Side-chain swaps in a minibinder for an excisionase family protein

The target is an excisionase family DNA binding protein from Prosthecobacter.

Target sequence: MPTTDHPIVPTQSDVLLAQKSYRILGKLSEGRDAPMGIKIGGQEVEIPGVLCGILFDALAKVAEGKGVALKSIEEEVSPQEAAELLNVSRPFAARLFDEGAFPSRKVGSHRRALASEVIAYKEREKQARLKALEELAAYDQSLNLGIQ

Starting minibinder: PSEKEKIIEIAKEVVKDTKADAKIPFEIEDILENEKDISEENKEELEEILEEIDEIIKTQMEILRKLMPML

Here is the predicted structure of the unmutated complex.
Amino acid sequence: MPTTDHPIVPTQSDVLLAQKSYRILGKLSEGRDAPMGIKIGGQEVEIPGVLCGILFDALAKVAEGKGVALKSIEEEVSPQEAAELLNVSRPFAARLFDEGAFPSRKVGSHRRALASEVIAYKEREKQARLKALEELAAYDQSLNLGIQ
Amino acid sequence: PSEKEKIIEIAKEVVKDTKADAKIPFEIEDILENEKDISEENKEELEEILEEIDEIIKTQMEILRKLMPML
């Protein structure tokens, strides 16, 4: 199944159209996750509500002149694509692959990981920090060192 | 002071240092996510600092996990 994981870089006309479309959809939609219909060539097509939120986010980003990319959770990503998903530098993402921060495999000389596993890594790191803070607060309370 | 009192003071100092350090990852992430004009060079430096401070905090927590049972 062909997919694109390359960023779409908007032209100036794309930016202007996205700004207009974003405003119109904001006025007409019954919420970000409500299904909406579109009409193409006399045919009406209903877009599932679960995808409408993605559409609104993409329009907002393009209206700001930002590039967008769409990636499936089941797709595999390279270290560069993982860097884009995590919003980190490529050297940082490459090190995560080398250290085995998430499951990965080699396809020839290239490293691949499921996009879902890369995203889950970010969530695990966030939760680890929050858990450490909770543990630290408990120790602080036990030692009676609170805010003084 | 007794041995236990000395260990308590060590643990208190580690908690104090860890509390100060624990703020830094959140501040760095805020910069990385919200600063529109950050250079790629500065982004990479902040990422390295974030990794280093995360390791420091991890080590500090491991120290506390060893000290607290002694009390």

All structures and binding changes here are a computer's predictions, not experimental observations.

Design 1. V15, in the binder's first helix, rests against the target's L136 and D140. What does V15I do?

Result: Computed binding stays about level, and the starting sequence remains the current lead. Isoleucine also reaches the target's Y139 and L143, but the binder's A11 loses L143, so the extra carbon may largely trade one contact for another.

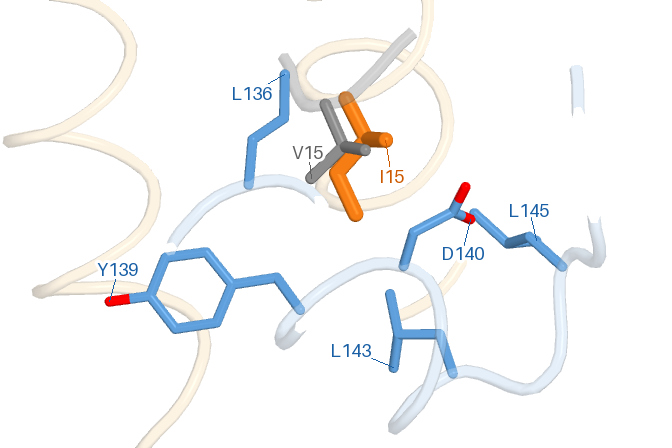
V15I beside target L136, Y139, D140 and L143, with the old side chain gray, the new one orange and target residues blue. The close-ups each come from a single predicted structure, whose polar contacts are dashed; the discussion ignores those that don't recur across predictions.

Design 2. The binder's K12 touches target L143, while in its second helix E44 touches target S89, and E47 hydrogen-bonds to S89 and lies against V88 and F92. How do K12P, E44I and E47S fare together?

Result: The calculation strongly disfavors them and finds no reliable bound arrangement. Proline can disrupt a helix and serine has less reach than glutamate, but no one swap can be blamed.

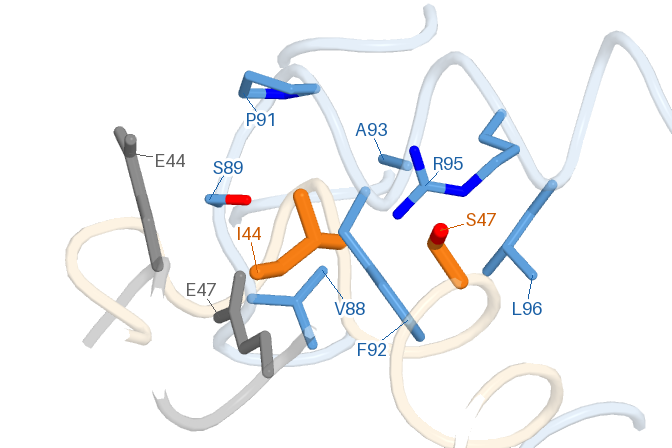
E47S and E44I near target V88, S89, P91 and F92, with the variant placed on the earlier pose.

Design 3. In the binder's first helix, D21 has no lasting target contact and P25 leans on target R129. What follows from D21F with P25F?

Result: Computed binding goes up, and this becomes the current lead. F25 still meets R129, and F21 makes no stable contact. On the second helix, E51 takes over hydrogen bonding to target S89 from E47, and K58 pairs with target E125. An aromatic ring suits arginine's flat face, and removing proline may steady the helix, though the two swaps' shares are unknown.

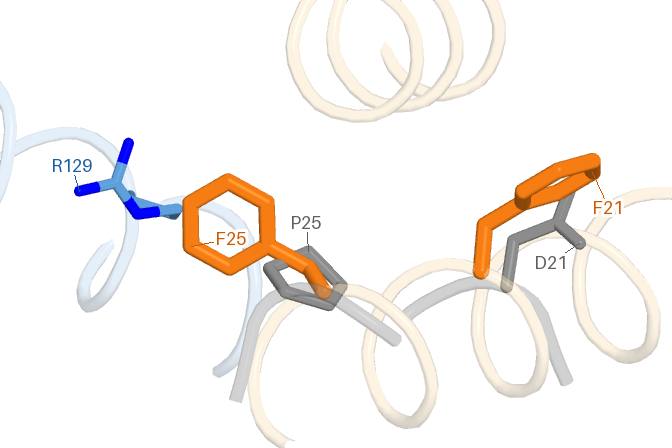
P25F and D21F with target R129, the old binder overlaid on the new pose.

Design 4. The binder's E51 now hydrogen-bonds to target S89 and touches F92. What happens with the shorter E51D?

Result: Computed binding hardly moves, so the swap is not kept. D51 retains F92 and forms a salt bridge with target R95, while the binder's E47 picks up the S89 backbone. This exchange of partners may explain the even outcome.

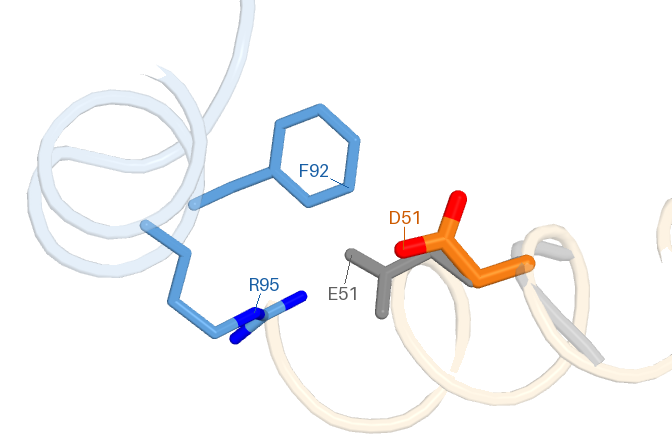
E51D with target F92 and R95, the old binder overlaid on the new pose.

Design 5. The binder's A22 grazes target L133, F26 sits against that same leucine, and R65 forms a salt bridge with target E135. What comes of A22M, F26M and R65H?

Result: The calculation shows no real preference, and the current lead stands. M22 reaches target R129 and L133, M26 loses contact, and H65 hydrogen-bonds to E135. One methionine may cover for the missing ring, while histidine preserves a polar link.

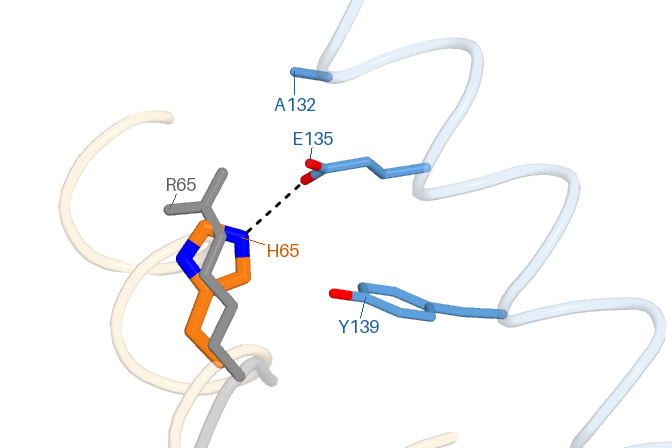
R65H near target A132, E135 and Y139.

Design 6. What if the binder's A22, only brushing target L133, undergoes the single swap A22N?

Result: Computed binding is essentially unchanged. Asparagine makes fuller contact with L133, but a polar amide probably gains little from a leucine.

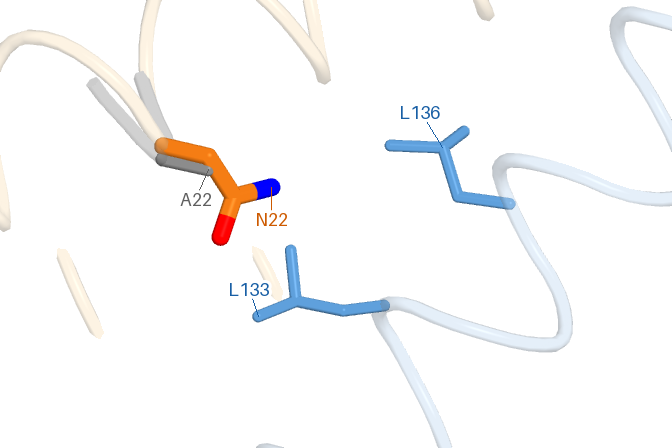
A22N beside target L133 and L136.

Design 7. M68, late in the binder's second helix, nestles against target Y139 and L143. What is the effect of M68E?

Result: Computed binding goes down. Glutamate still touches Y139 and adds a hydrogen bond to it, but loses L143. The new bond apparently cannot repay the cost of putting a charge on this hydrophobic patch.

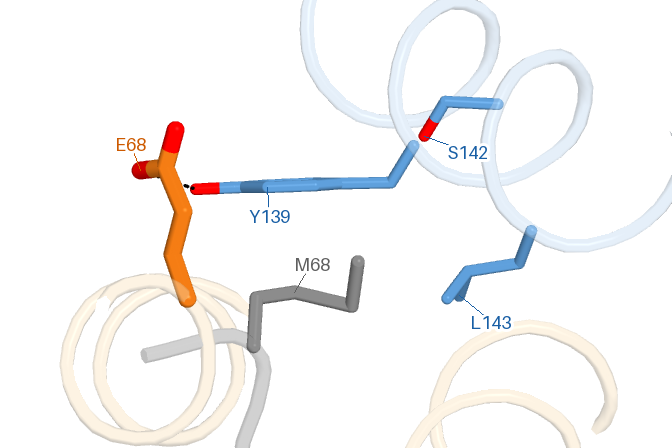
M68E near target Y139, S142 and L143.

Design 8. The binder's K19 lies along target L136 and pairs with D140, whereas E33 has no regular partner on the target. How do K19R and E33Q compare with the current lead?

Result: They come out about even in computed binding. R19 keeps both contacts and Q33 makes none. Either long, positive side chain seems able to cover the leucine and reach the aspartate.

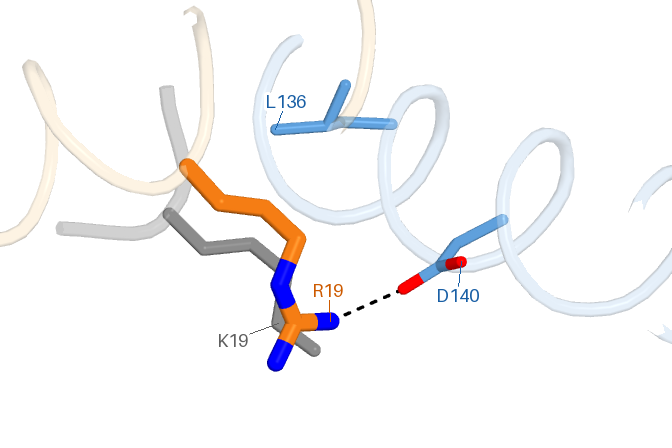
K19R with target L136 and D140.

Design 9. The binder's V15 contacts target L136 and D140. What does V15P do?

Result: Computed binding falls sharply, with no dependable placement on the target. Proline lacks the backbone NH that a helix uses for hydrogen bonding, so it probably distorts this contact-rich stretch, where isoleucine fitted without trouble.

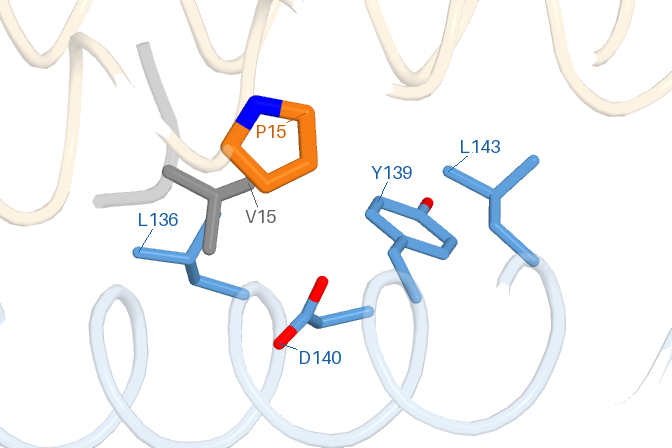
V15P with target L136, Y139, D140 and L143.

Design 10. The binder's E33 is without a steady contact, E51 engages target S89 and F92, and R65 pairs with target E135. What do E33V, E51G and R65L do together?

Result: The combination is disfavored by the calculation. V33 and G51 hold nothing on the target, L65 just skims Y139, and the binder's D54 and K58 lose their salt bridges. The loss of polar links is a plausible cause, and glycine may also loosen the helix, but this design cannot separate the effects.

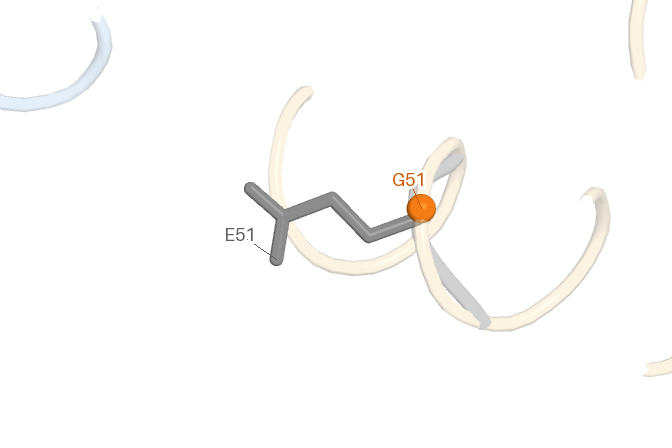
E51G with the old binder overlaid on the new pose and no target residue near enough to draw.

Design 11. The binder's A11 touches target L143, its loop residue K36 has no lasting contact, and D54 pairs with target R129 close to the like-charged E125. What follows from A11P, K36L and D54E?

Result: Computed binding holds roughly steady, and the current lead stays. P11 keeps L143, L36 finds no partner, and E54 has the same attraction and repulsion as aspartate. Why proline is tolerated here but not at binder position 15 is unclear from the contacts.

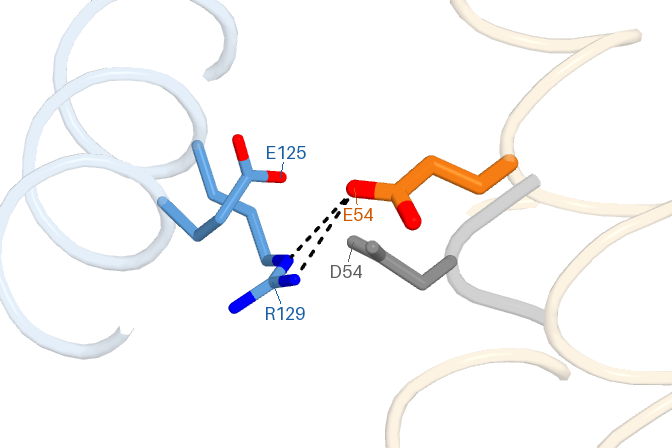
D54E with target E125 and R129.

Design 12. The binder's R65 forms a salt bridge with target E135. What does R65L do alone?

Result: Down goes computed binding. Leucine gives up E135 for a faint touch on target Y139. This swap could therefore account for the drop in design 10, and the histidine tolerated in design 5 suggests that a polar link to E135 matters more than arginine itself.

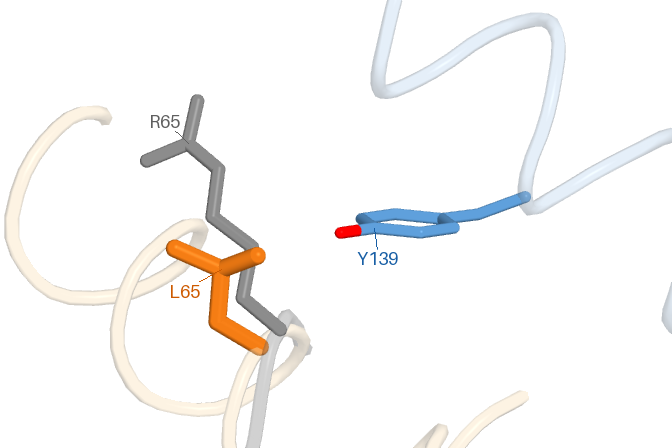
R65L near target Y139, the old binder overlaid on the new pose.

Design 13. The binder's V15 meets target L136 and D140, and M68 meets target Y139 and L143. How does V15A fare with M68E?

Result: The calculation disfavors the pair. A15 only grazes its target neighbors, and E68 keeps Y139 but not L143. Both thin the hydrophobic contact, but M68E already lowers computed binding alone, so alanine's share is uncertain.

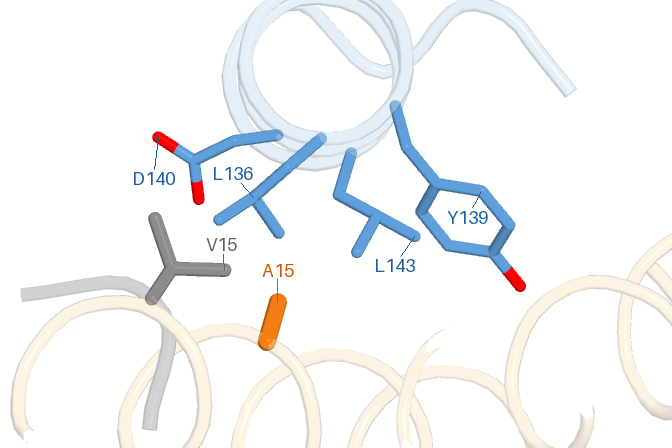
V15A with target L136, Y139, D140 and L143.

Design 14. The binder's F26 rests on target L133, while E33 and K36 have no consistent contacts. What comes of F26V, E33H and K36L?

Result: There is little change in computed binding. None of the new residues holds on to the target. As in design 5, the ring's contact with L133 appears dispensable.

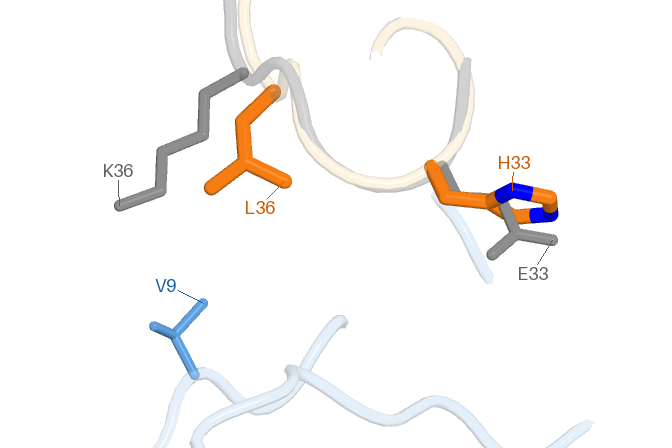
K36L and E33H with target V9, the old binder overlaid on the new pose.

Design 15. E29, in the binder's first helix, initially paired with target R129 but has no steady contact in the current lead. What does E29L do?

Result: The calculation favors it, making this the current lead. L29 has no firm contact either. The binder's F26 gains target R129 and E47 takes back target S89 from E51, while D54 and K58 lose their salt bridges. These shifts do not clearly explain the gain; leucine may stabilize the helix or alter how it sits.

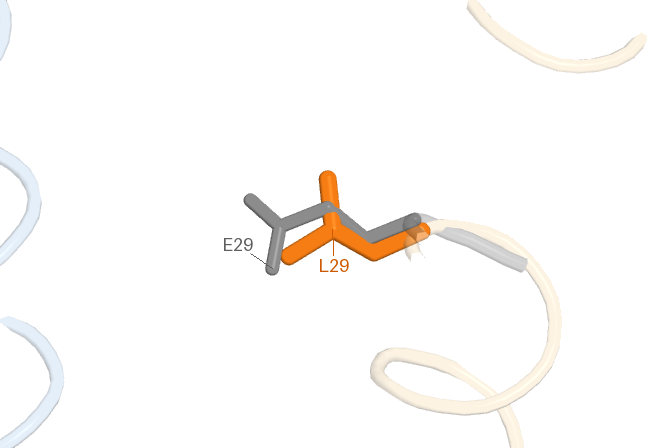
E29L with the old binder overlaid on the new pose and no target residue within drawing range.

Design 16. The binder's E44 now touches target P91. What is the effect of E44L?

Result: Computed binding is much the same, and the swap is dropped. Leucine touches both P91 and F92, and the binder's E48 pairs with target R95. The added contacts may be too exposed to contribute much.

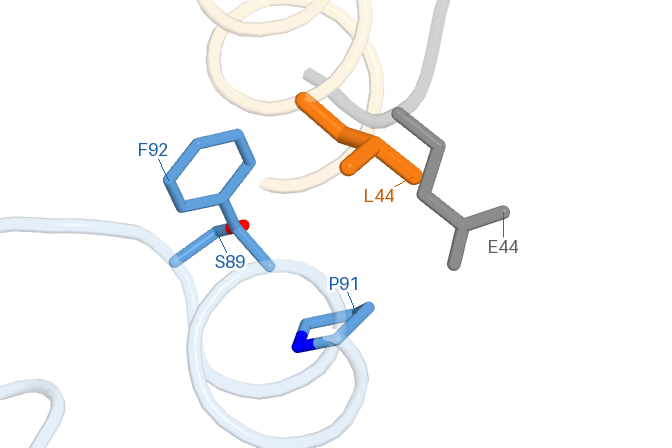
E44L near target S89, P91 and F92.

Design 17. The binder's E47 hydrogen-bonds to target S89 and touches V88 and F92, L50 has no stable target contact, and E51 meets target F92 and R95. What happens with E47R, L50N and E51D?

Result: Computed binding rises, and all three swaps enter the current lead. R47 stretches along the target's N87, V88 and S89 loop, hydrogen-bonding to N87. D51 bonds to the side chain and backbone of S89 and touches V88 and F92, while N50 stays unengaged. The binder's L29 also reaches N87, and E44 bonds to the target's R90 backbone. Positions 47 and 51 may now divide the loop between them instead of alternating on S89. E51D alone was neutral in an earlier lead, so the credit stays with the group.

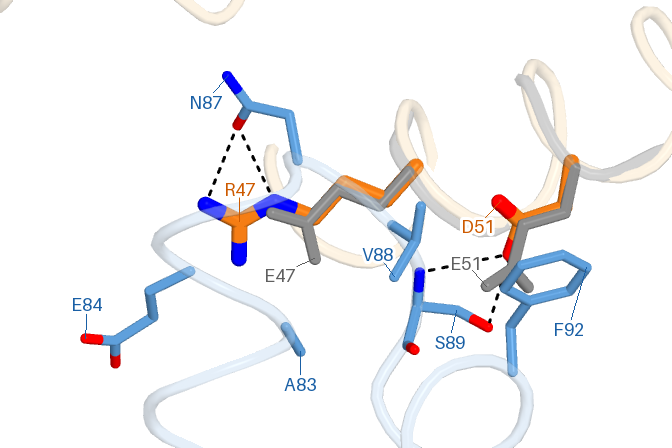
E47R and E51D with target N87, V88, S89 and F92, the old binder overlaid on the new pose.

Design 18. The binder's L29 and L32 both touch target N87, and E48 touches target S89. How do L29F, L32P and E48Q fare?

Result: Computed binding declines. Q48 keeps S89, but F29 only brushes N87, P32 loses it, and R47 no longer lies snugly against it. A looser fit around N87, perhaps from proline bending the helix, is a likely reason, though no swap is isolated.

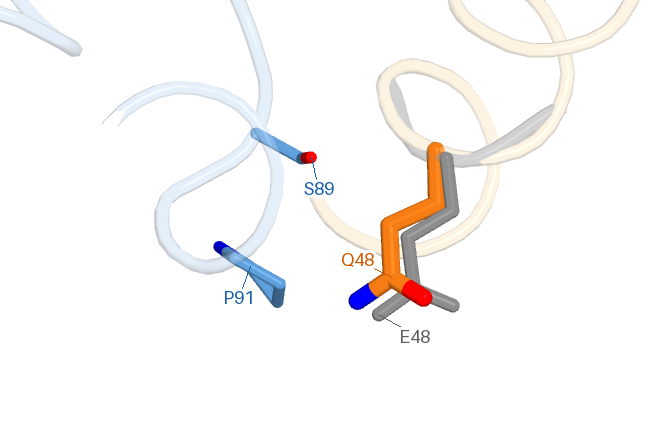
E48Q near target S89 and P91, the old binder overlaid on the new pose.

The best overall is design 17, which carries D21F, P25F, E29L, E47R, L50N and E51D. Its computed binding is far above that of the start, and its interface is predicted with confidence.

Final minibinder: PSEKEKIIEIAKEVVKDTKAFAKIFFEILDILENEKDISEENKEELREINDEIDEIIKTQMEILRKLMPML

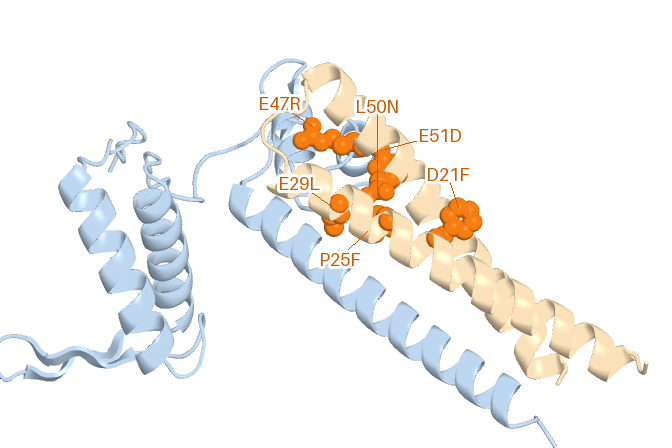
The whole final complex, with the target pale blue, the binder pale orange and side chains that differ from the start as orange spheres.

What does this target want from a binder? Along its helical face of L136, Y139 and L143, the predictions favor hydrophobic side chains: valine or isoleucine at binder position 15, and the methionines at 61 and 68, of which only 68 was varied. Beside them, the modelled interface uses lysine or arginine at 19 for target D140, a polar partner at 65 for target E135, and an acid at 54 for target R129.

At the target's N87 to S89 loop, the favored combination has arginine at binder position 47, aspartate at 51 and leucines at 29 and 32. Phenylalanine at 25, against target R129, belongs to another favored set, while binder positions 22, 26, 33 and 36 look permissive. The predictions argue against proline at 15, glutamate at 68 and leucine at 65, and suggest caution with proline at 12 or 32 and glycine at 51, each tried only alongside other swaps.